Redesigning an antibody against a beta-galactosidase C-terminal domain

The target is a beta-galactosidase C-terminal domain-containing protein from Planctomycetota: MIEEGTWAWLEIGESDLFAGPLPESVACSAFANRELYLVLANYGQAPASVETSGKYVPVAEPSAAGATRWDLEARSLRILRRCDV
The starting binder is an antibody Fv with a heavy chain (HC) and a light chain (LC), each numbered sequentially as shown: VH: EVQLQESGPSLVKPSQTLSLTCSVTGDSITKVSNNWIRKFPGNKLEYMGYILVVGYALYNPSLKSRISITRDTSKNQYYLQLNSVTTEDTATYYCARGRRVYGLQYWGQGTTLTVSS VL: DVLMTQTPLSLPVSLGDQASISCRSSQSLVYSNGNNYLEWYLQKPGQSPKLLIYKASNRASGVPDRFSGSGSGTDFTLKISRVEAEDLGVYYCFQNYDFPYTFGAGTKLELK

Backbone model:
């Protein structure tokens, strides 16, 4: 169960969790317990890209190499976990 | 104007726990990430860790089981705890903050900790 | 961890000289957005570190234009076009690209 983040989602999108502004069609939620999770949702009709500050892996691919660039298909969602160092 | 001030003991015995406070005035600690850095004798700097705007902390693996960074948003303070100190932890400790893309713009004046019997 | 190597470790100068400090990282510091997450700090005697440069080449607020940063990827340079007495101290490069973030060993800028 992912707990809700401690911040309003609009402030999270403009926070230093991201290396630049989120595309207008993308919303983010953050959930912090023992791990930090980001939920990135693209509500738009076109693909969008997001740059995170720091490296994440998709929760669906826990053995993937950490990345900072996240491509989101139109009307899609990704759940990411912050990589521990 | 934003100001940071470290406070805590100047002398701690080996095996004890160091506890430091960073008091922030002029801005909320929830707006940017807040950081701990230390400088060893000989001028080597070490980034110890930080606490993100969402309250999640990340720690340098060199300190992993010994370090804790927490905050109290109602007091506008954040904290460093370092367990099981040794003489190798003798250093000047700084708190610092800034938006990641703009660097660490604000630093406290530093507090010197000596670990000695 | 990303290793940050500064050269030289000591840089004796006369006031008015140009000074150049090199920083090399063991990994590229370029994010996919094109930015290099490399910073320069100066610590003067008895003071806290002060941010000079962020994103390799951008001067922080209040930093004189005699300071310039350049480089990309793994090789970075800080230049001071005319050294003044207030510029003396220890210069550090710092990467905030890959955690844990790391400093170079420092370059002491000092009078001959």
């Amino acid at each position: 169960m992912i707990e809700e983040g401690t911040w309003a989602w609009l402030e999270i999108g403009e926070s230093d969790l991201f290396a630049g502004p989120l595309p207008e069609s993308v919303a983010c939620s953050a959930f912090a317990n023992r791990e930090l999770y980001l939920v990135l949702a693209n509500y738009g009709q076109a693909p969008a890209s997001v740059e995170t500050s720091g490296k994440y892996v998709p929760v669906a691919e826990p053995s993937a190499a950490g990345a900072t660039r996240w491509d989101l298909e139109a009307r899609s969602l990704r759940i990411l976990r912050r990589c521990d160092v | 104007e934003v100001q940071l001030q470290e406070s805590g003991p100047s002398l701690v015995k080996p095996s004890q726990t160091l506890s430091l406070t960073c008091s922030v005035t002029g801005d909320s600690i929830t707006k940017v990430s807040n950081n701990w850095i230390r400088k060893f004798p000989g001028n080597k700097l070490e980034y110890m860790g930080y606490i993100l705007v969402v309250g999640y902390a990340l720690y340098n693996p060199s300190l992993k089981s010994r370090i804790s960074i927490t905050r109290d948003t109602s007091k506008n303070q954040y904290y460093l705890q370092l367990n099981s100190v040794t003489t190798e932890d003798t250093a000047t400790y700084y708190c610092a903050r800034g938006r990641r893309v703009y660097g660490l713009q604000y630093w406290g004046q530093g507090t010197t900790l000596t670990v000695s019997s | 961890d990303v290793l940050m190597t500064q050269t030289p470790l000591s840089l004796p100068v006369s006031l008015g000289d140009q000074a150049s400090i090199s920083c090399r990282s063991s990994q590229s510091l370029v994010y996919s957005n094109g930015n290099n997450y490399l910073e320069w700090y100066l610590q003067k005697p008895g003071q806290s570190p002060k941010l000079l440069i962020y994103k390799a080449s951008n001067r922080a607020s209040g930093v004189p234009d005699r300071f310039s940063g350049s480089g990309s990827g793994t090789d970075f340079t800080l230049k001071i076009s005319r050294v003044e007495a207030e510029d003396l101290g220890v210069y550090y490069c710092f990467q905030n690209y890959d955690f844990p973030y790391t400093f170079g060993a420092g370059t002491k800028l000092e009078l001959k």
Everything below, structures and outcomes alike, is computed from predicted complexes and judged at the binding interface; nothing here is measured.

The first design makes four replacements in the starting binder: HC Y50->F + HC Y56->N + LC Y31->A + LC S32->T. With these in place, the complex with the target is predicted to be far less stable, and the starting binder remains the current lead. In the lead, HC Y50 (CDR-H2) hydrogen-bonds to the target's R82, and HC Y56, in the same loop, packs against the target's A32, E35 and L36. In CDR-L1, LC Y31 packs on the target's T68, while LC S32 hydrogen-bonds to E51 and lies against R69. None of the four new residues is placed with confidence. Two aromatic side chains shrink to small ones, so lost contact surface is a likely factor, but the replacements come together and none can be blamed alone.

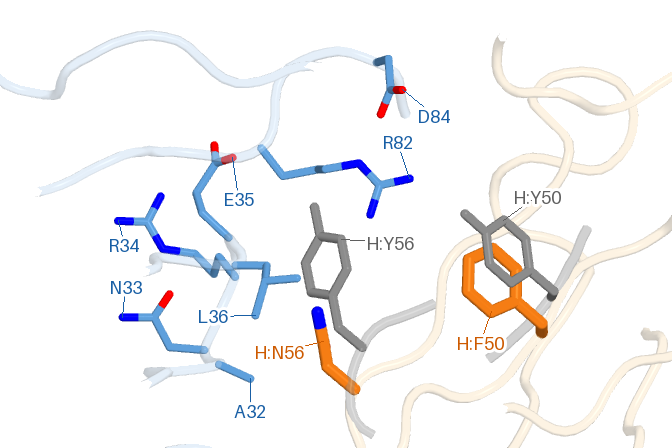
Close-up of HC Y50->F + HC Y56->N near the target's A32, R34, E35, L36 and R82, with old side chains gray, new ones orange and target residues blue. Only one of the repeated predictions is pictured each time, with dashes for its possible hydrogen bonds; the discussion ignores those that don't recur across predictions.

The next design is a single replacement in CDR-H2, HC L52->Y. With it in place, binding is predicted to fall, so the lead stands. HC L52 packs on the target's L17, a loop residue, in a simple greasy contact. Tyrosine is larger and carries a polar hydroxyl, and the model finds no reliable position for it. Perhaps the space that suits leucine is too tight for the ring.

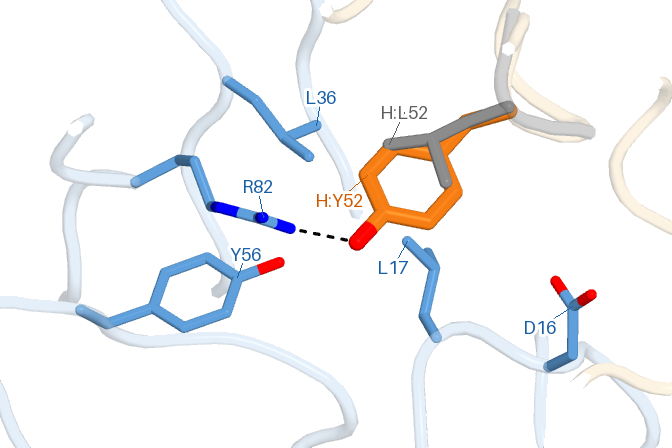
Close-up of HC L52->Y near the target's D16, L17, L36 and R82.

Now take HC K31->G + HC Y50->F + HC R99->S + LC Y101->L. If the binder undergoes these replacements, its complex with the target is predicted to form far less readily, and the lead does not change. HC K31 (CDR-H1) makes no steady contact beforehand. HC Y50 has its hydrogen bond to the target's R82, which phenylalanine, lacking the hydroxyl, cannot make. HC R99 (CDR-H3) lightly touches the target's E14, S15 and D16, and LC Y101 (CDR-L3) grazes R82. The replacements have no dependable placement, and the design cannot say which one matters most.

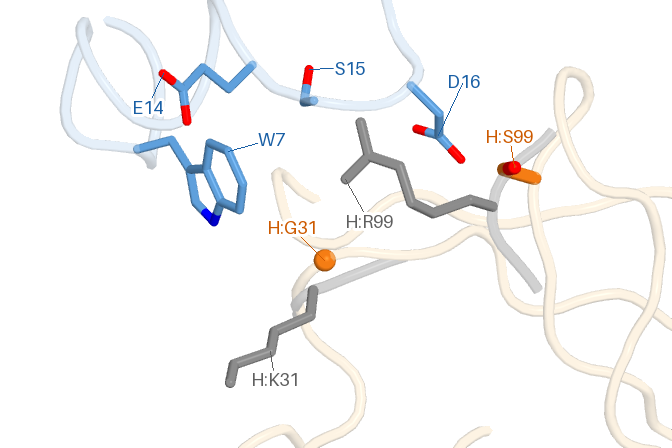
HC K31->G + HC R99->S, with the variant laid onto the earlier design's pose, near the target's W7, E14, S15 and D16.

The light chain comes next, with LC Y31->R in CDR-L1. Judged against the current lead, this variant's predicted hold on the target is about the same, neither clearly firmer nor clearly looser, so the lead is kept. The tyrosine packs on the target's T68. The arginine packs on both T68 and E51, forms a salt bridge with E51 and hydrogen-bonds to T68. On paper that is a richer set of contacts, yet there is no net gain. The new charge pairing may simply be offset by the loss of the aromatic ring.

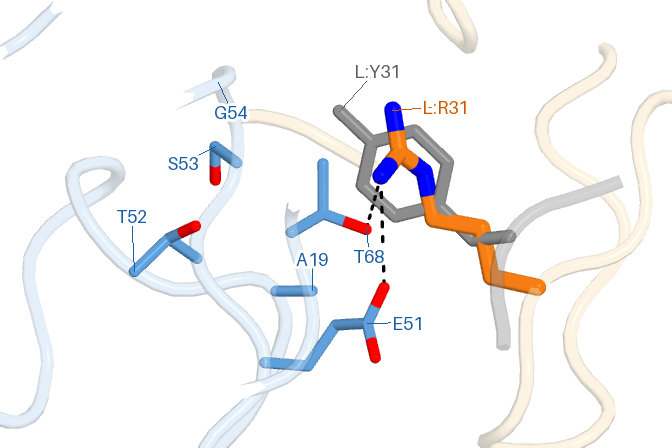
Close-up of LC Y31->R near the target's A19, E51, T52, G54 and T68.

Back in CDR-H2, a lone replacement, HC Y56->A, cuts the tyrosine back to a methyl group. Assuming the binder acquires it, the complex is predicted to be far less stable, and the lead stays. The tyrosine packs on the target's A32, E35 and L36; the alanine has no confident placement at all. Because nothing else changes, this loss belongs to position 56. The natural inference is that the interface depends on the bulk of that side chain.

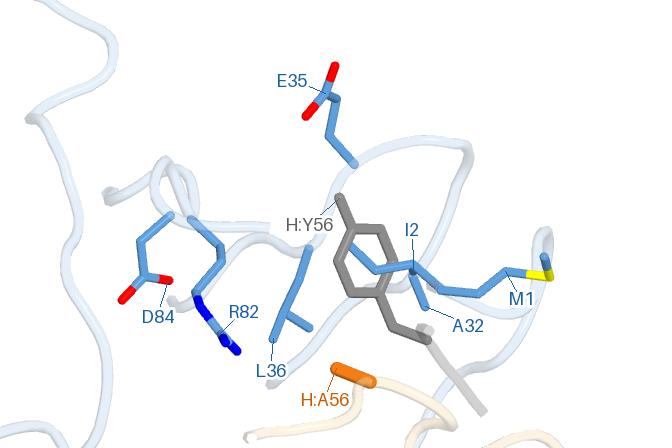
Close-up of HC Y56->A near the target's A32, E35, L36 and R82.

The next design combines HC S33->F + HC Y56->G + HC L58->D + HC R99->D. With all four in place, binding is predicted to fall by a large margin; the lead is unchanged. HC S33 (CDR-H1) hydrogen-bonds to the target's D16 through both backbone and side chain. HC Y56 has the packing already described, HC L58 packs on R82, and HC R99 brushes E14, S15 and D16. None of the new side chains settles reliably. Glycine at 56 removes the whole side chain, which fits the alanine result, while the share owed to the other three remains unknown.

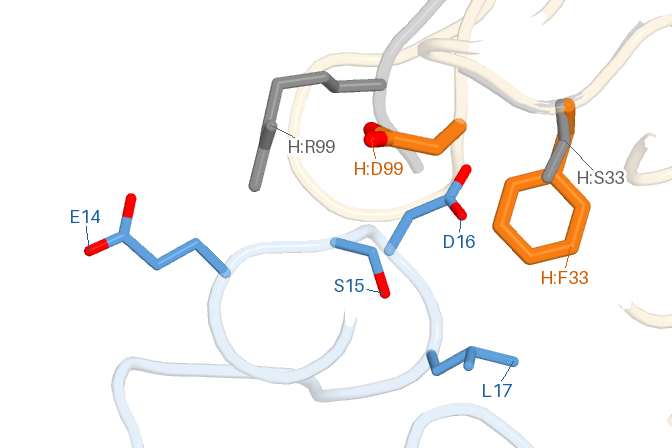
HC S33->F + HC R99->D, with the variant laid onto the earlier design's pose, near the target's E14, S15, D16 and L17.

In CDR-L3, consider LC P100->R. If the binder undergoes this replacement, its complex with the target is predicted to form more readily, and it becomes the current lead. The proline only grazes the target's V85. The arginine's side chain reaches the backbone of D84 with a hydrogen bond, which proline's side chain cannot offer. The binding pose also shifts: HC L52 moves from L17 to D16, HC L58 now packs on V85, and the backbone of HC R100 bonds to D16. HC Y50 gives up its bond to R82, so that bond is not essential in this pose.

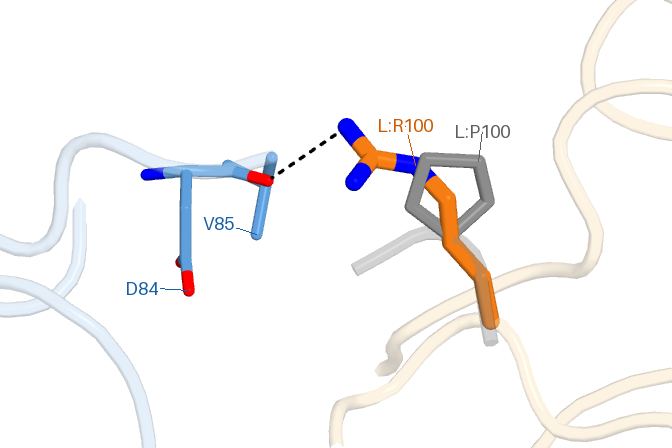
Close-up of LC P100->R near the target's D84 and V85.

On this new lead, the next design is HC L58->E in CDR-H2. Judged against the lead, the variant's predicted hold on the target is looser, so it is not carried forward. The leucine packs on the target's V85; the glutamate instead makes a salt bridge with R82. The pose moves again, and HC R100 loses its hydrogen bond to S53 while HC L52 leaves D16. A well-matched charge pair is evidently not enough here, perhaps because of what is given up around it.

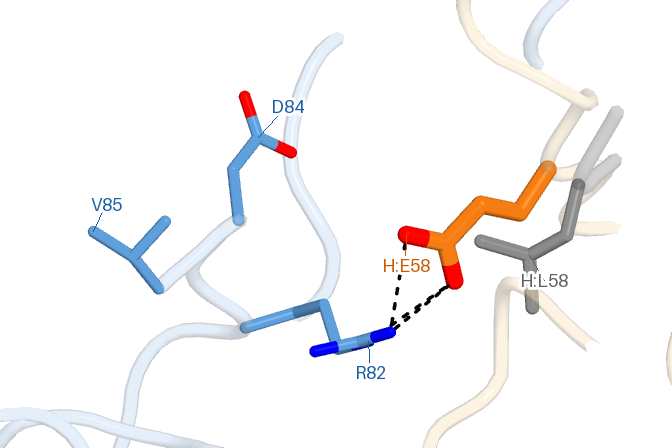
Close-up of HC L58->E near the target's R82, D84 and V85.

Four replacements follow: HC Y56->D + HC R99->K + HC R100->S + LC S32->G. Assuming the binder acquires them, the complex is predicted to be far less stable, and the lead holds. HC Y56 packs on the target's A32, E35 and L36. HC R100 (CDR-H3) bonds to D16 through its backbone and to S53 through its side chain, and LC S32 bonds to E51 and T68. HC R99 has only slight contact with E14 and D16. No replacement is confidently positioned. Aspartate at 56 is small and negative and would face the target's E35, a plausible part of the trouble, though not one this design isolates.

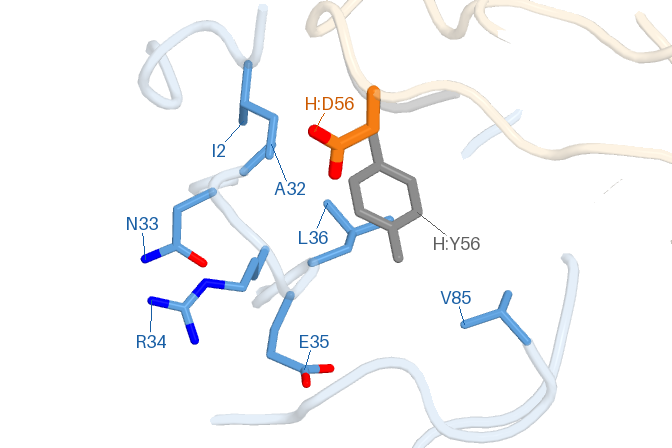
HC Y56->D, with the variant laid onto the earlier design's pose, near the target's A32, R34, E35, L36 and V85.

In CDR-H3, the next design is HC V101->E. With this replacement in place, binding is predicted to rise, and the variant becomes the current lead. The valine has slight contact with the target's A19, in a loop; the glutamate packs on it more fully. The longer side chain may account for the added contact, but this one change hardly explains the whole gain.

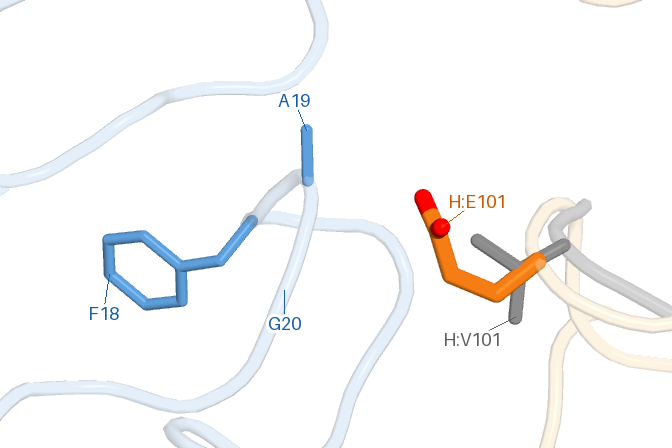
Close-up of HC V101->E near the target's F18, A19 and G20.

One position earlier in the same loop sits HC R100->Q. If the binder undergoes this replacement, its complex with the target is predicted to form less readily, and the lead is retained. The glutamine keeps the hydrogen bond to the target's S53, but the backbone bond to D16 disappears. Elsewhere, the side chains of HC Y56 and HC R99 gain bonds to the backbones of R34 and S15. These do not make up the difference. Losing arginine's positive charge close to the acidic D16 may contribute.

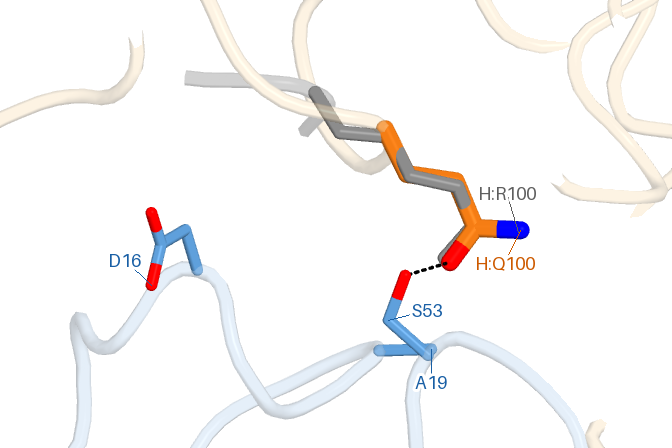
Close-up of HC R100->Q near the target's D16, A19 and S53.

The same glutamine returns in company: HC Y50->H + HC V53->Y + HC L58->E + HC R100->Q. Judged against the current lead, this variant's predicted hold on the target is firmer, and it takes over as lead. HC H50 makes no steady contact, and neither does the tyrosine it replaces. HC V53 packs on the target's S15, whereas HC Y53 bonds to D16 through its backbone. HC E58 pairs with R82, and HC Q100 both bonds to S53 and packs on it. HC K31 now packs on S15 and shares a backbone-to-backbone bond with D16. The glutamate and the glutamine each lose when tried alone on earlier leads, so their value seems to depend on their surroundings; the gain belongs to the set.

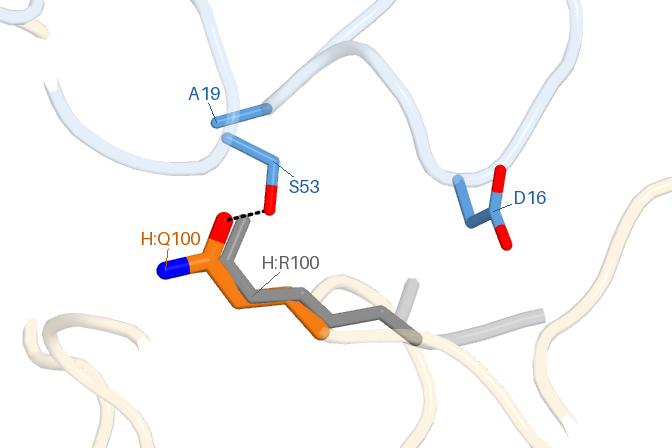
Close-up of HC R100->Q, from the four-replacement design, near the target's D16, A19 and S53.

Position 56 comes up again with HC Y56->F. Assuming the binder acquires this replacement, the complex is predicted to be about as stable as before, so the lead is kept. The tyrosine packs on the target's E35, L36 and R82; the phenylalanine packs on A32, E35 and L36. The two side chains differ only by a hydroxyl, which suggests that the aromatic ring does most of the work.

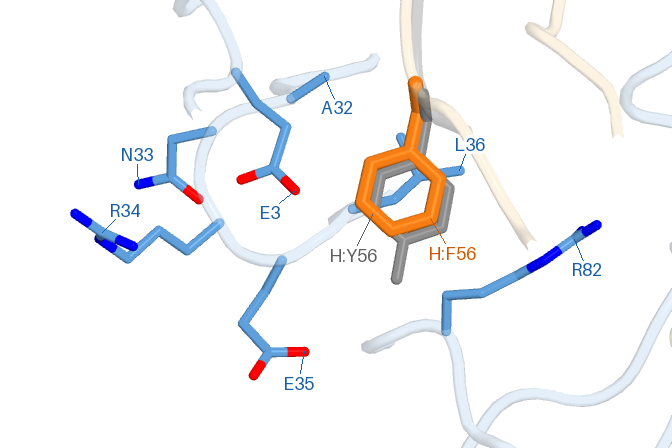
Close-up of HC Y56->F near the target's A32, E35, L36 and R82.

The next design is HC Y53->K, also in CDR-H2. With it in place, binding is predicted to fall, and the lead stands. The lysine keeps the backbone bond to the target's D16 and adds packing on L10 and D16, and HC R99 gains a salt bridge with E14. Against that, HC K31 loses both its packing on S15 and its backbone bond to D16, and HC V54 no longer packs on L17. The direct contacts at 53 look no poorer, so the cost may lie in these neighbors.

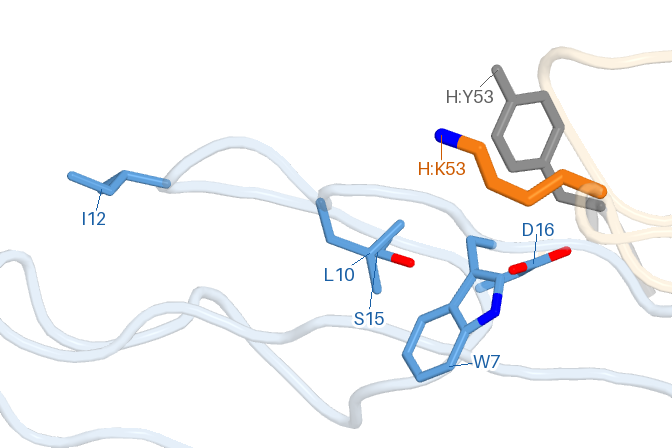
Close-up of HC Y53->K near the target's W7, L10, S15 and D16.

Then come HC K31->N + HC S33->K + LC S32->Y + LC D98->R. If the binder undergoes these replacements, its complex is predicted to form far less readily, and the lead does not move. HC N31 loses the lysine's packing on the target's E11 and S15 and its backbone bond to D16. HC K33 packs on D16 but no longer bonds to it. LC Y32 loses the serine's contacts with E51 and R69, perhaps because it is so much bulkier. LC R98 (CDR-L3) does gain contact with T68. The pose shifts, and the backbone bond from HC Y53 to D16 goes too. No single replacement can be held responsible.

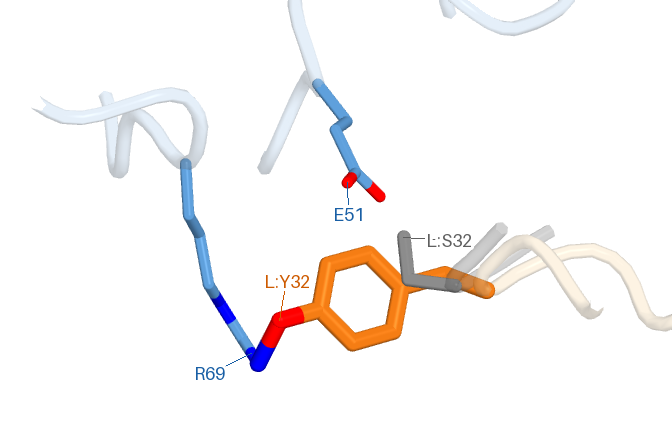
LC S32->Y, with the old binder laid onto the new pose, near the target's E51 and R69.

The best design overall is therefore the one carrying LC P100->R, HC V101->E and the set HC Y50->H + HC V53->Y + HC L58->E + HC R100->Q, predicted to bind far better than the starting binder: VH: EVQLQESGPSLVKPSQTLSLTCSVTGDSITKVSNNWIRKFPGNKLEYMGHILYVGYAEYNPSLKSRISITRDTSKNQYYLQLNSVTTEDTATYYCARGRQEYGLQYWGQGTTLTVSS VL: DVLMTQTPLSLPVSLGDQASISCRSSQSLVYSNGNNYLEWYLQKPGQSPKLLIYKASNRASGVPDRFSGSGSGTDFTLKISRVEAEDLGVYYCFQNYDFRYTFGAGTKLELK

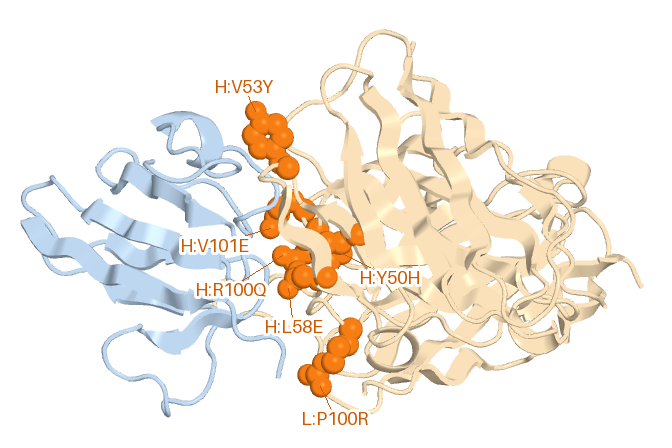
The whole final complex, with the target pale blue, the binder pale orange and the side chains that differ from the start shown as orange spheres.

What does this target want from a binder? The predictions favor an aromatic residue at HC 56, against the target's E35 and L36: tyrosine and phenylalanine do equally well, alanine alone is very costly, and asparagine, glycine and aspartate appear only in losing sets. HC 52 favors leucine over tyrosine. HC 53 favors tyrosine over lysine, although tyrosine's own arrival is part of a set.

Around the target's D16 loop, the lead relies on HC K31, S33 and R99, and every set that alters them loses, though none proves their individual worth. At HC 101, glutamate is favored over valine; in the final complex it packs on A19 and bonds to the backbone of G20. HC E58 and Q100 suit the target's R82 and S53 only alongside their partner replacements, so they should not be copied singly.

On the light chain, LC S32 bonds to the target's E51, and all the sets that replace it lose. LC 31 tolerates tyrosine or arginine. Arginine at LC 100 is favored over proline, even though its bond to D84 is not among the final complex's main contacts. Above all, the predictions favor keeping the bulk at HC 56, and testing polar replacements in context, since a new salt bridge does not by itself promise a better complex.